# Designing a minibinder against a Corynebacterium MGMT family protein

An isoleucine of the MGMT family protein from Corynebacterium pygosceleis sat where the starting minibinder's N-terminal loop and its second and third helices converged. All structures and binding effects described here were computed, not measured.

Target sequence: MRRLRRASASIPEGMWASYGDVGAAIGTGARAVGTMLATGAGFTGAHRILRADGTVSEGFRWADDGDDRDPRSLLVAEGVVFTGAGRAARICRMEVDELRALISAPSPPG

Starting binder: DDDDDDDDDFEDIDDLEEDLKEFDDIESLIRFGAKQLKELELILIRLLRRMKFYAEAGNDDLYDKMKSKFKRAVQMKKNFEEEFEERLEEFENR

Co-folded model of the target and the binder:
């Protein structure tokens, strides 16, 4: 849980990462990341963790039940580019090695 | 372990230039083109920040990756600007 909180917080505005990218960075799989996000709390930047195809997971929900913000609208406002197919652009996707470096670095990353 | 040498990071947004051709009114064209140029500029600014961060951290591998992306993004923005200007001229000459 603590590694996942660090990973989600390390994804800057205008960037995204897949569940698999986050999993690789913290030493687990994509499904475990999804389960931890669904059962835990305190994940700043959780809306920046997407399916590998650049879409918001259908199971995505905010930790606060009263929060009904649209994660895609937030990503657009933060500067994530979306393609004509409606998917978050790969140039806005974190490298796994970047996530590893940022999780190990003093916060914030720059 | 194969780093992706292809332009896969940019392949999904190469269609932005073709999207410029789908507008039939100048106001929609201007809104789309201006929005996309702003987004490309933000990508470039972020890549420069990421390059600086990894240079200061001594992370040559990530610095080189970000520099490669930066060079590709500069060329993409230039190509988009040229198409956007051409499309604007087409409307002005109607």

That isoleucine, the target's I91, lay between a valine, V81, and an acidic stretch comprising E95, D97 and E98. Each mutant carried several binder replacements and was compared with the baseline, the best design up to that point.

## Helices 2 and 3 around the target's I91

The mutant I43→T, M66→F, L88→I was predicted to diminish binding sharply. No reliable pose emerged, so the new contacts were unknown. In helix 2, I43 had rested against the target's V81, I91 and C92, where a polar threonine may fit poorly. In helix 3, M66 had touched the target's E98, while L88 had no lasting partner.

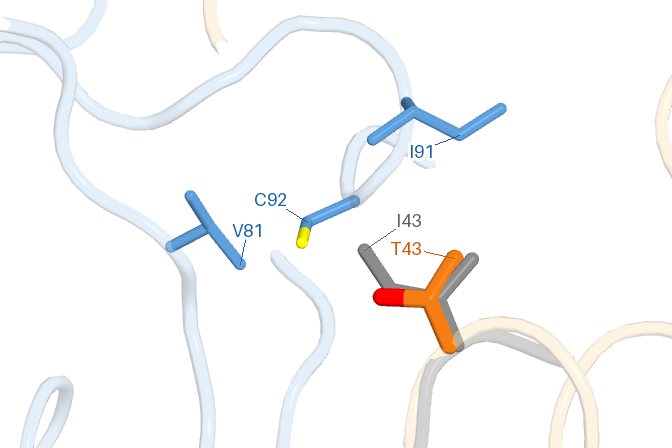
I43→T laid onto the earlier pose beside the target's V81, I91 and C92, with the old side chain gray, the new one orange and target residues blue. These views use one predicted model apiece and draw its polar contacts as dashes; only those that persist from model to model count as bonds in the text.

R46→N with K69→Y was inferior by the score. In helix 2, R46 had hydrogen-bonded to the target's backbone at E13, E78 and G79; the shorter asparagine only leaned on its M15. In helix 3, tyrosine kept contact with the target's I91 but lacked the lysine's salt bridge to E95.

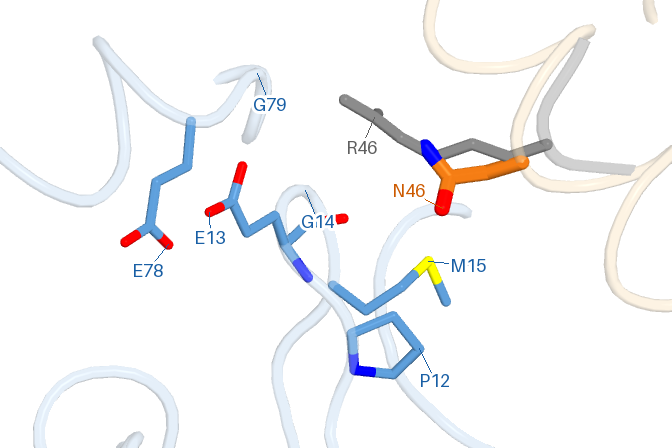
R46→N near the target's E13, M15, E78 and G79.

For Q36→N, E39→N and K69→R, the predicted effect was positive, and this mutant became the baseline. The pose shifted. Where E39 had merely lain against the target's V81, N39 in helix 2 hydrogen-bonded to its backbone at V76 and V80. R69 kept the salt bridge to the target's E95 and added bonds to its I91 and R93 backbone, as arginine's branched array of donors allows. Position 36 still only grazed the target's V81. The new bonds plausibly explained the gain, though no replacement was isolated.

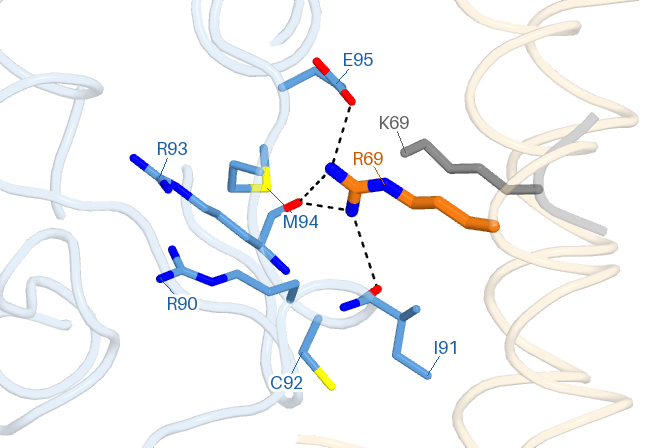
K69→R beside the target's I91, R93 and E95.

N36→R, R46→Q and M66→H together had a strongly negative predicted effect. R36 found no stable partner. Q46 bonded to the target's backbone at E13 instead of E78, and N39 lost its bond to the target's V76. A new hydrogen bond from H66 to the target's E98 evidently did not compensate.

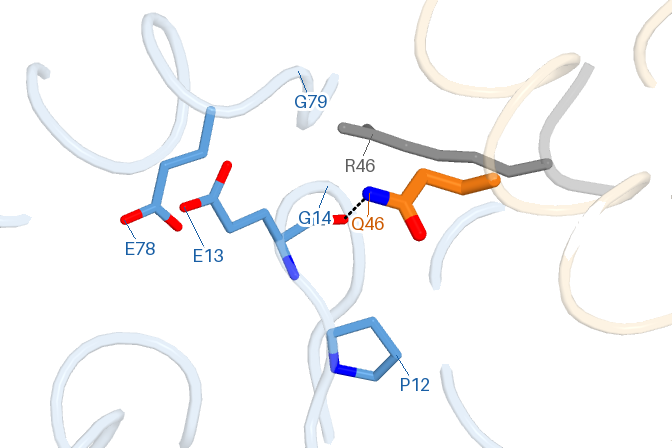
R46→Q near the target's E13, E78 and G79.

## The N-terminal loop and the edges of the site

The combination D15→E, L62→F, R69→Y was far inferior by the score. In a shifted pose, Y69 offered a hydrogen bond to the target's E95 in place of arginine's salt bridge and backbone bonds. F62 in helix 3 no longer touched that glutamate, and the loop's E15 only brushed the target's T83.

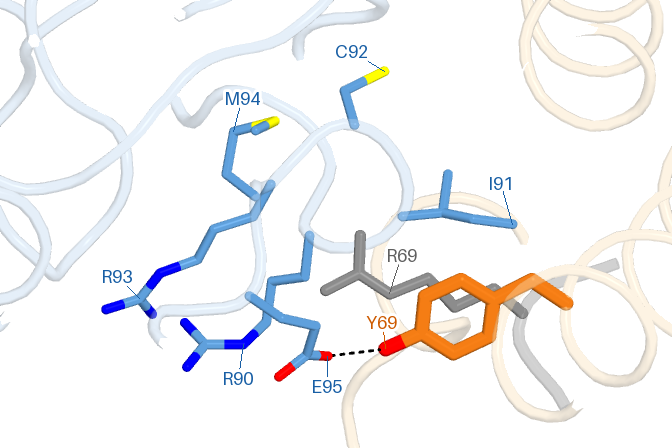
R69→Y beside the target's I91, R93 and E95.

E11→D, D15→N and M76→R were predicted to diminish binding greatly. Loop position 11 made no lasting contact either way, and N15 left the target's T83. In helix 3, M76 had covered the target's I91; arginine did not, perhaps because its charge suited that nonpolar surface poorly. The pose moved, and N39 lost its backbone bonds.

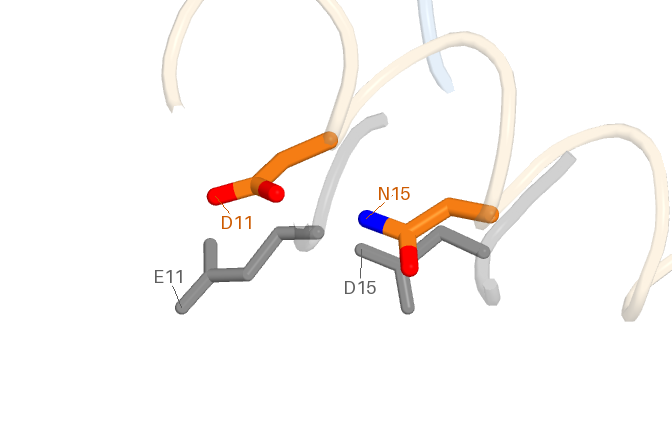
D15→N and E11→D, with the old binder laid onto the new pose and no target residue close enough to draw.

D15→V with F53→Y was predicted to boost binding and became the baseline. Valine extended the loop's contact from the target's T83 to G84, where a compact, uncharged group may settle easily. At position 53 in helix 2, tyrosine reached the target's P109, which phenylalanine had no longer been touching. Either could have supplied the gain.

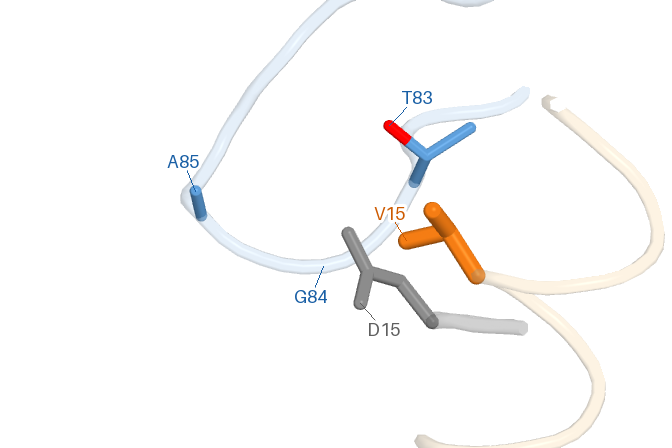
D15→V beside the target's T83, G84 and A85.

The predicted effect of L16→M, D19→E and R69→K was strongly negative. In helix 1, M16 preserved contact with the target's V81, and E19 gained a bond to its G84 backbone. K69 retained the salt bridge to the target's E95 but lost the I91 and R93 backbone bonds, suggesting that charge alone did not replace arginine. Y53 also left the target's P109.

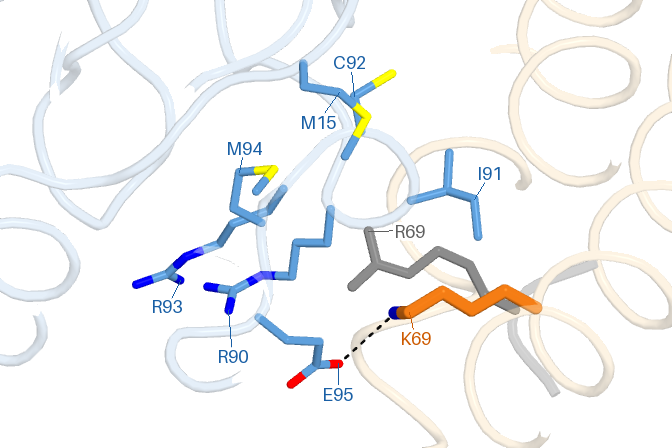
R69→K beside the target's I91, R93 and E95.

## The charged and polar face of helix 2

K35→Q, L44→K and R46→G, all in helix 2, gave a mutant inferior by the score. Q35 gave up contact with the target's V76, and position 44 stayed out of the interface. Glycine removed the bond to the target's E78 backbone and may have loosened the helix. The pose shifted, bringing the binder's D6 and D9 near the like-charged target E95.

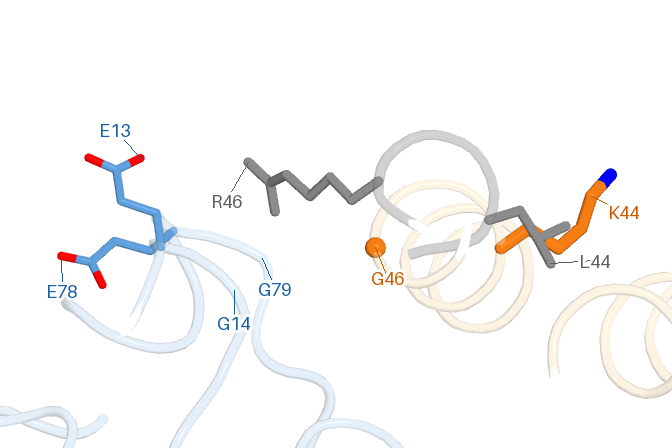
R46→G and L44→K, with the target's E13, G14, E78 and G79.

With D19→N, R50→L and K65→V, predicted binding diminished steeply. N19 settled against the target's G84, but R50 in helix 2 and K65 in helix 3 had formed salt bridges to the target's E98 and D97, respectively, and nonpolar side chains could supply neither. In the altered pose, Y54 also lost its hydrogen bond to the target's E98.

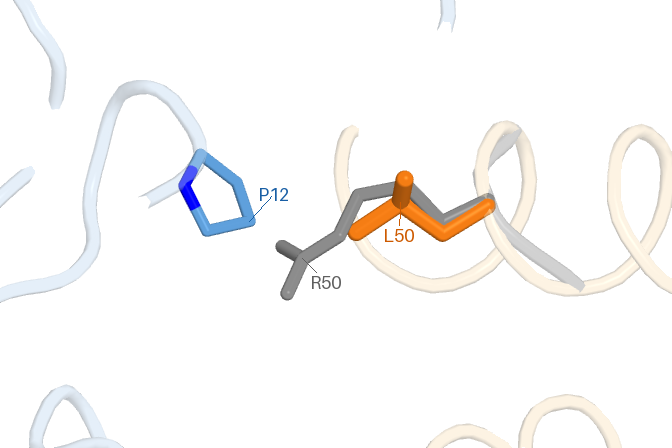
R50→L with the target's P12, the old binder laid onto the new pose.

## Helix 3 and its neighbours

The mutant D19→L, M66→N, M76→P was much inferior by the score. L19 remained marginal near the target's T83, and the shorter N66 scarcely reached its E98. Proline lost the contact with the target's I91 and, lacking a backbone NH, may have distorted helix 3.

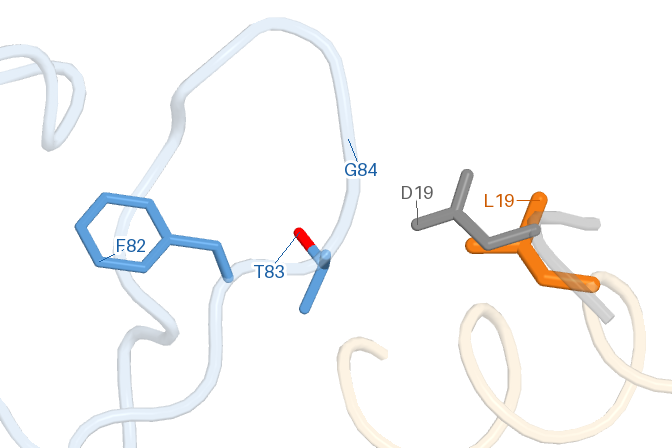
D19→L near the target's F82, T83 and G84.

N36→H, R69→Q and A73→G left predicted binding essentially unchanged, and the baseline stayed. H36 and G73 made no lasting contact, although A73 in helix 3 had touched the target's I91. Q69 still lay against I91, without arginine's bonds or salt bridge. As the pose shifted, the binder's D9 formed a backbone hydrogen bond with the target's I91 and F10 moved against it, possibly offsetting those losses.

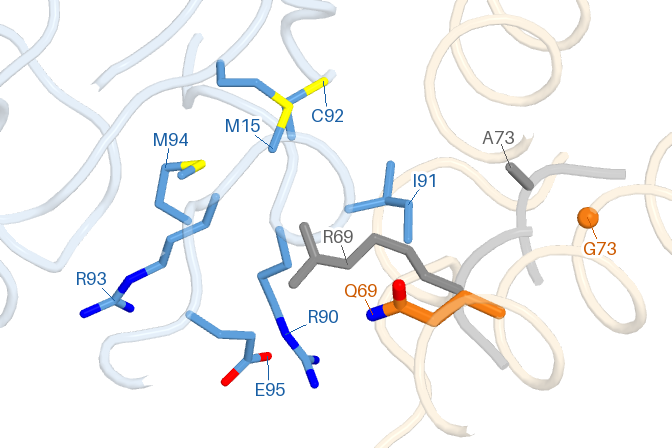
R69→Q and A73→G near the target's I91, R93 and E95.

Y53→L with R69→E had a large negative predicted effect. No dependable pose was obtained. Y53 had contacted the target's P109 and R69 had paired with its E95, so repulsion between the two glutamates was a plausible, unconfirmed cause.

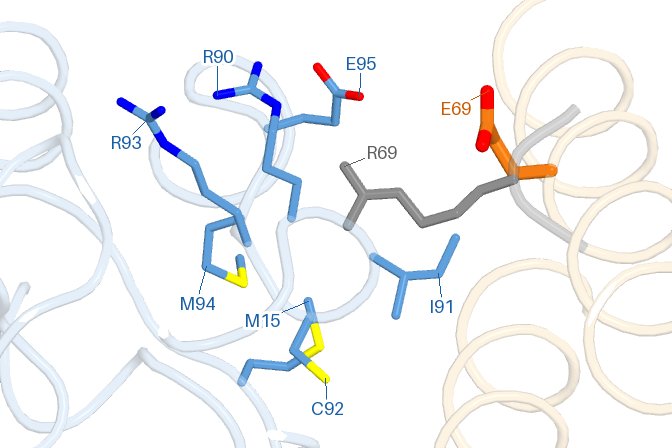
R69→E laid onto the earlier pose beside the target's I91, R93 and E95.

R50→L, Y53→K and L62→F proved far inferior by the score. L50 touched the target's P12 and M15 but forfeited the E98 salt bridge, and K53 only skimmed its P108. F62 moved from the target's D97 toward M94 and L102. The pose changed and N39 lost its bond to the target's V76; the added nonpolar contacts apparently fell short.

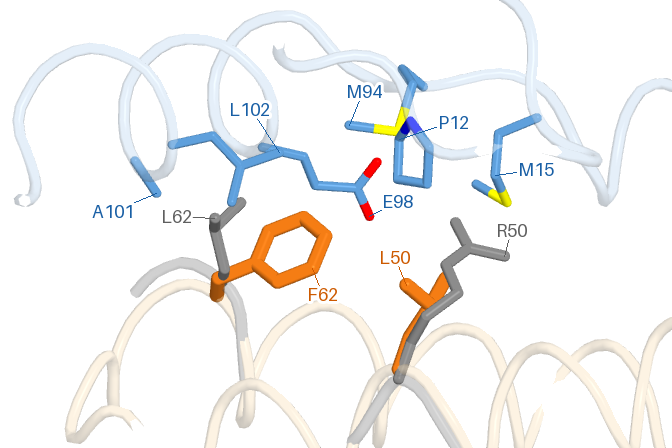
L62→F and R50→L with the target's M15, M94, E98 and L102, the old binder laid onto the new pose.

## The loop and the contacts around the target's V81 and I91

D5→R, D8→A and I43→V were predicted to boost binding, giving a new baseline. Neither loop position held a contact before or after, and valine touched the target's I91 and C92 more lightly than isoleucine had. Meanwhile the binder's D19 and F32 closed onto the target's G84, with F32 also reaching T83. Less negative charge facing an acidic site may have helped, but the contacts did not settle the cause.

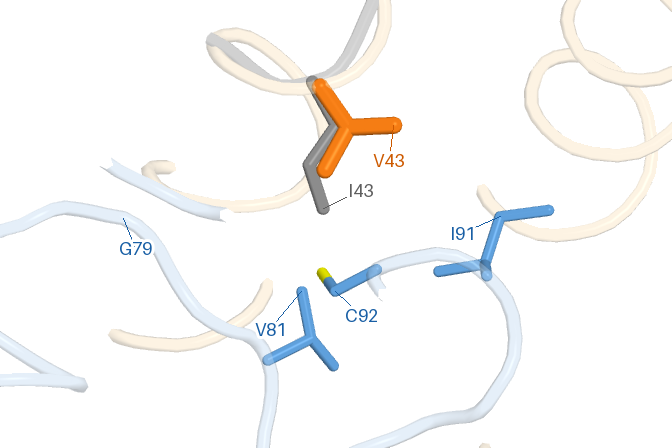
I43→V beside the target's G79, V81, I91 and C92.

For D12→W, K35→L and R69→L, the predicted effect was negative. Tryptophan gave the loop new contacts with the target's A89, R90 and I91, and L35 stayed on its V76. L69 still touched the target's I91 but could form neither the backbone bonds nor the E95 salt bridge. The binder's N36 also lost a bond to the target's F82 backbone.

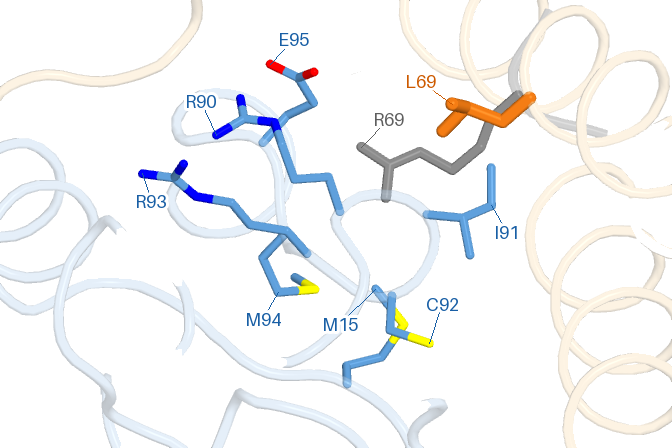
R69→L beside the target's I91, R93 and E95.

N39→I with R69→D was predicted to diminish binding severely. Isoleucine lay against the target's V81 but could not reproduce asparagine's bonds to the V76 and V80 backbone. D69 hardly reached the target's I91 and put a negative charge where arginine had paired with E95. The pose shifted, and the binder's D19 left the target's G84.

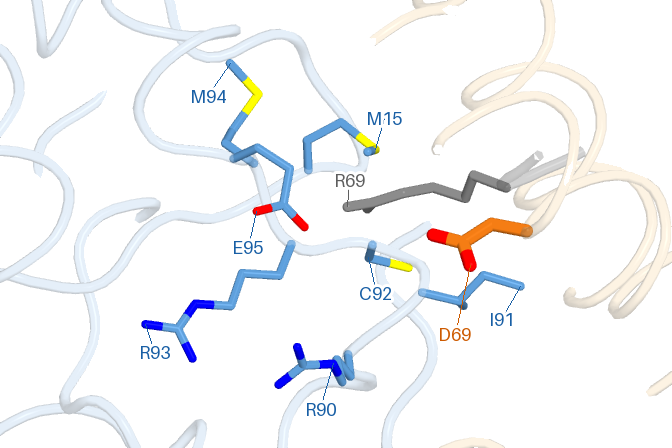
R69→D beside the target's I91, R93 and E95.

## What the target wants

The best design was the D5→R, D8→A, I43→V mutant, which also inherited D15→V, Q36→N, E39→N, F53→Y and K69→R. It was far superior to the start by the score, with a confidently predicted interface.

Final binder: DDDDRDDADFEDIDVLEEDLKEFDDIESLIRFGAKNLKNLELVLIRLLRRMKYYAEAGNDDLYDKMKSRFKRAVQMKKNFEEEFEERLEEFENR

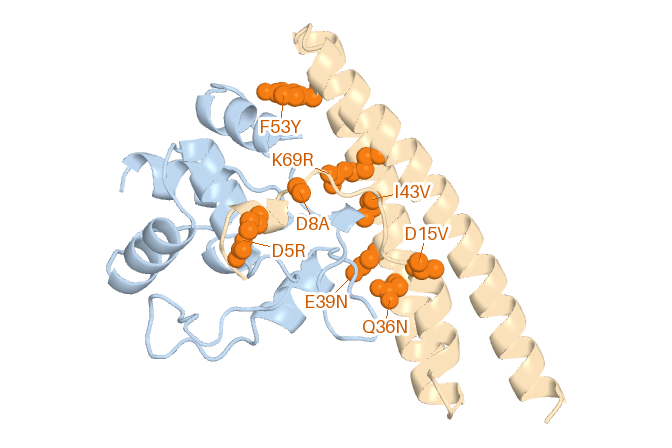
The final complex, with the target pale blue, the binder pale orange and side chains that differ from the start shown as orange spheres.

The predictions favored side chains that hydrogen-bonded to the target's exposed backbone: N39 at V76 and V80, R46 at E78, and R69 at I91 and R93, supported by N36 at F82 and D19 at G84. They also favored positive charge opposite the target's acids, with binder R46, R50, K65 and R69 pairing with E13, E98, D97 and E95, respectively. Binder Y54 added a hydrogen bond to the target's E98, while the loop's D7 and D14 paired with its R93 and R90.

Nonpolar side chains suited the surfaces in between: binder L16 and L40 on the target's V81, F32 on T83 and G84, and A73 and M76 on I91, with valine nearby at binder position 43.

The predictions argued against acids at binder position 69, nonpolar residues at 39 or 50, shorter side chains at 46, and arginine or proline at 76. Glutamine at 69 was tolerated, in a shifted pose. Because replacements always came in groups, these preferences remained inferences.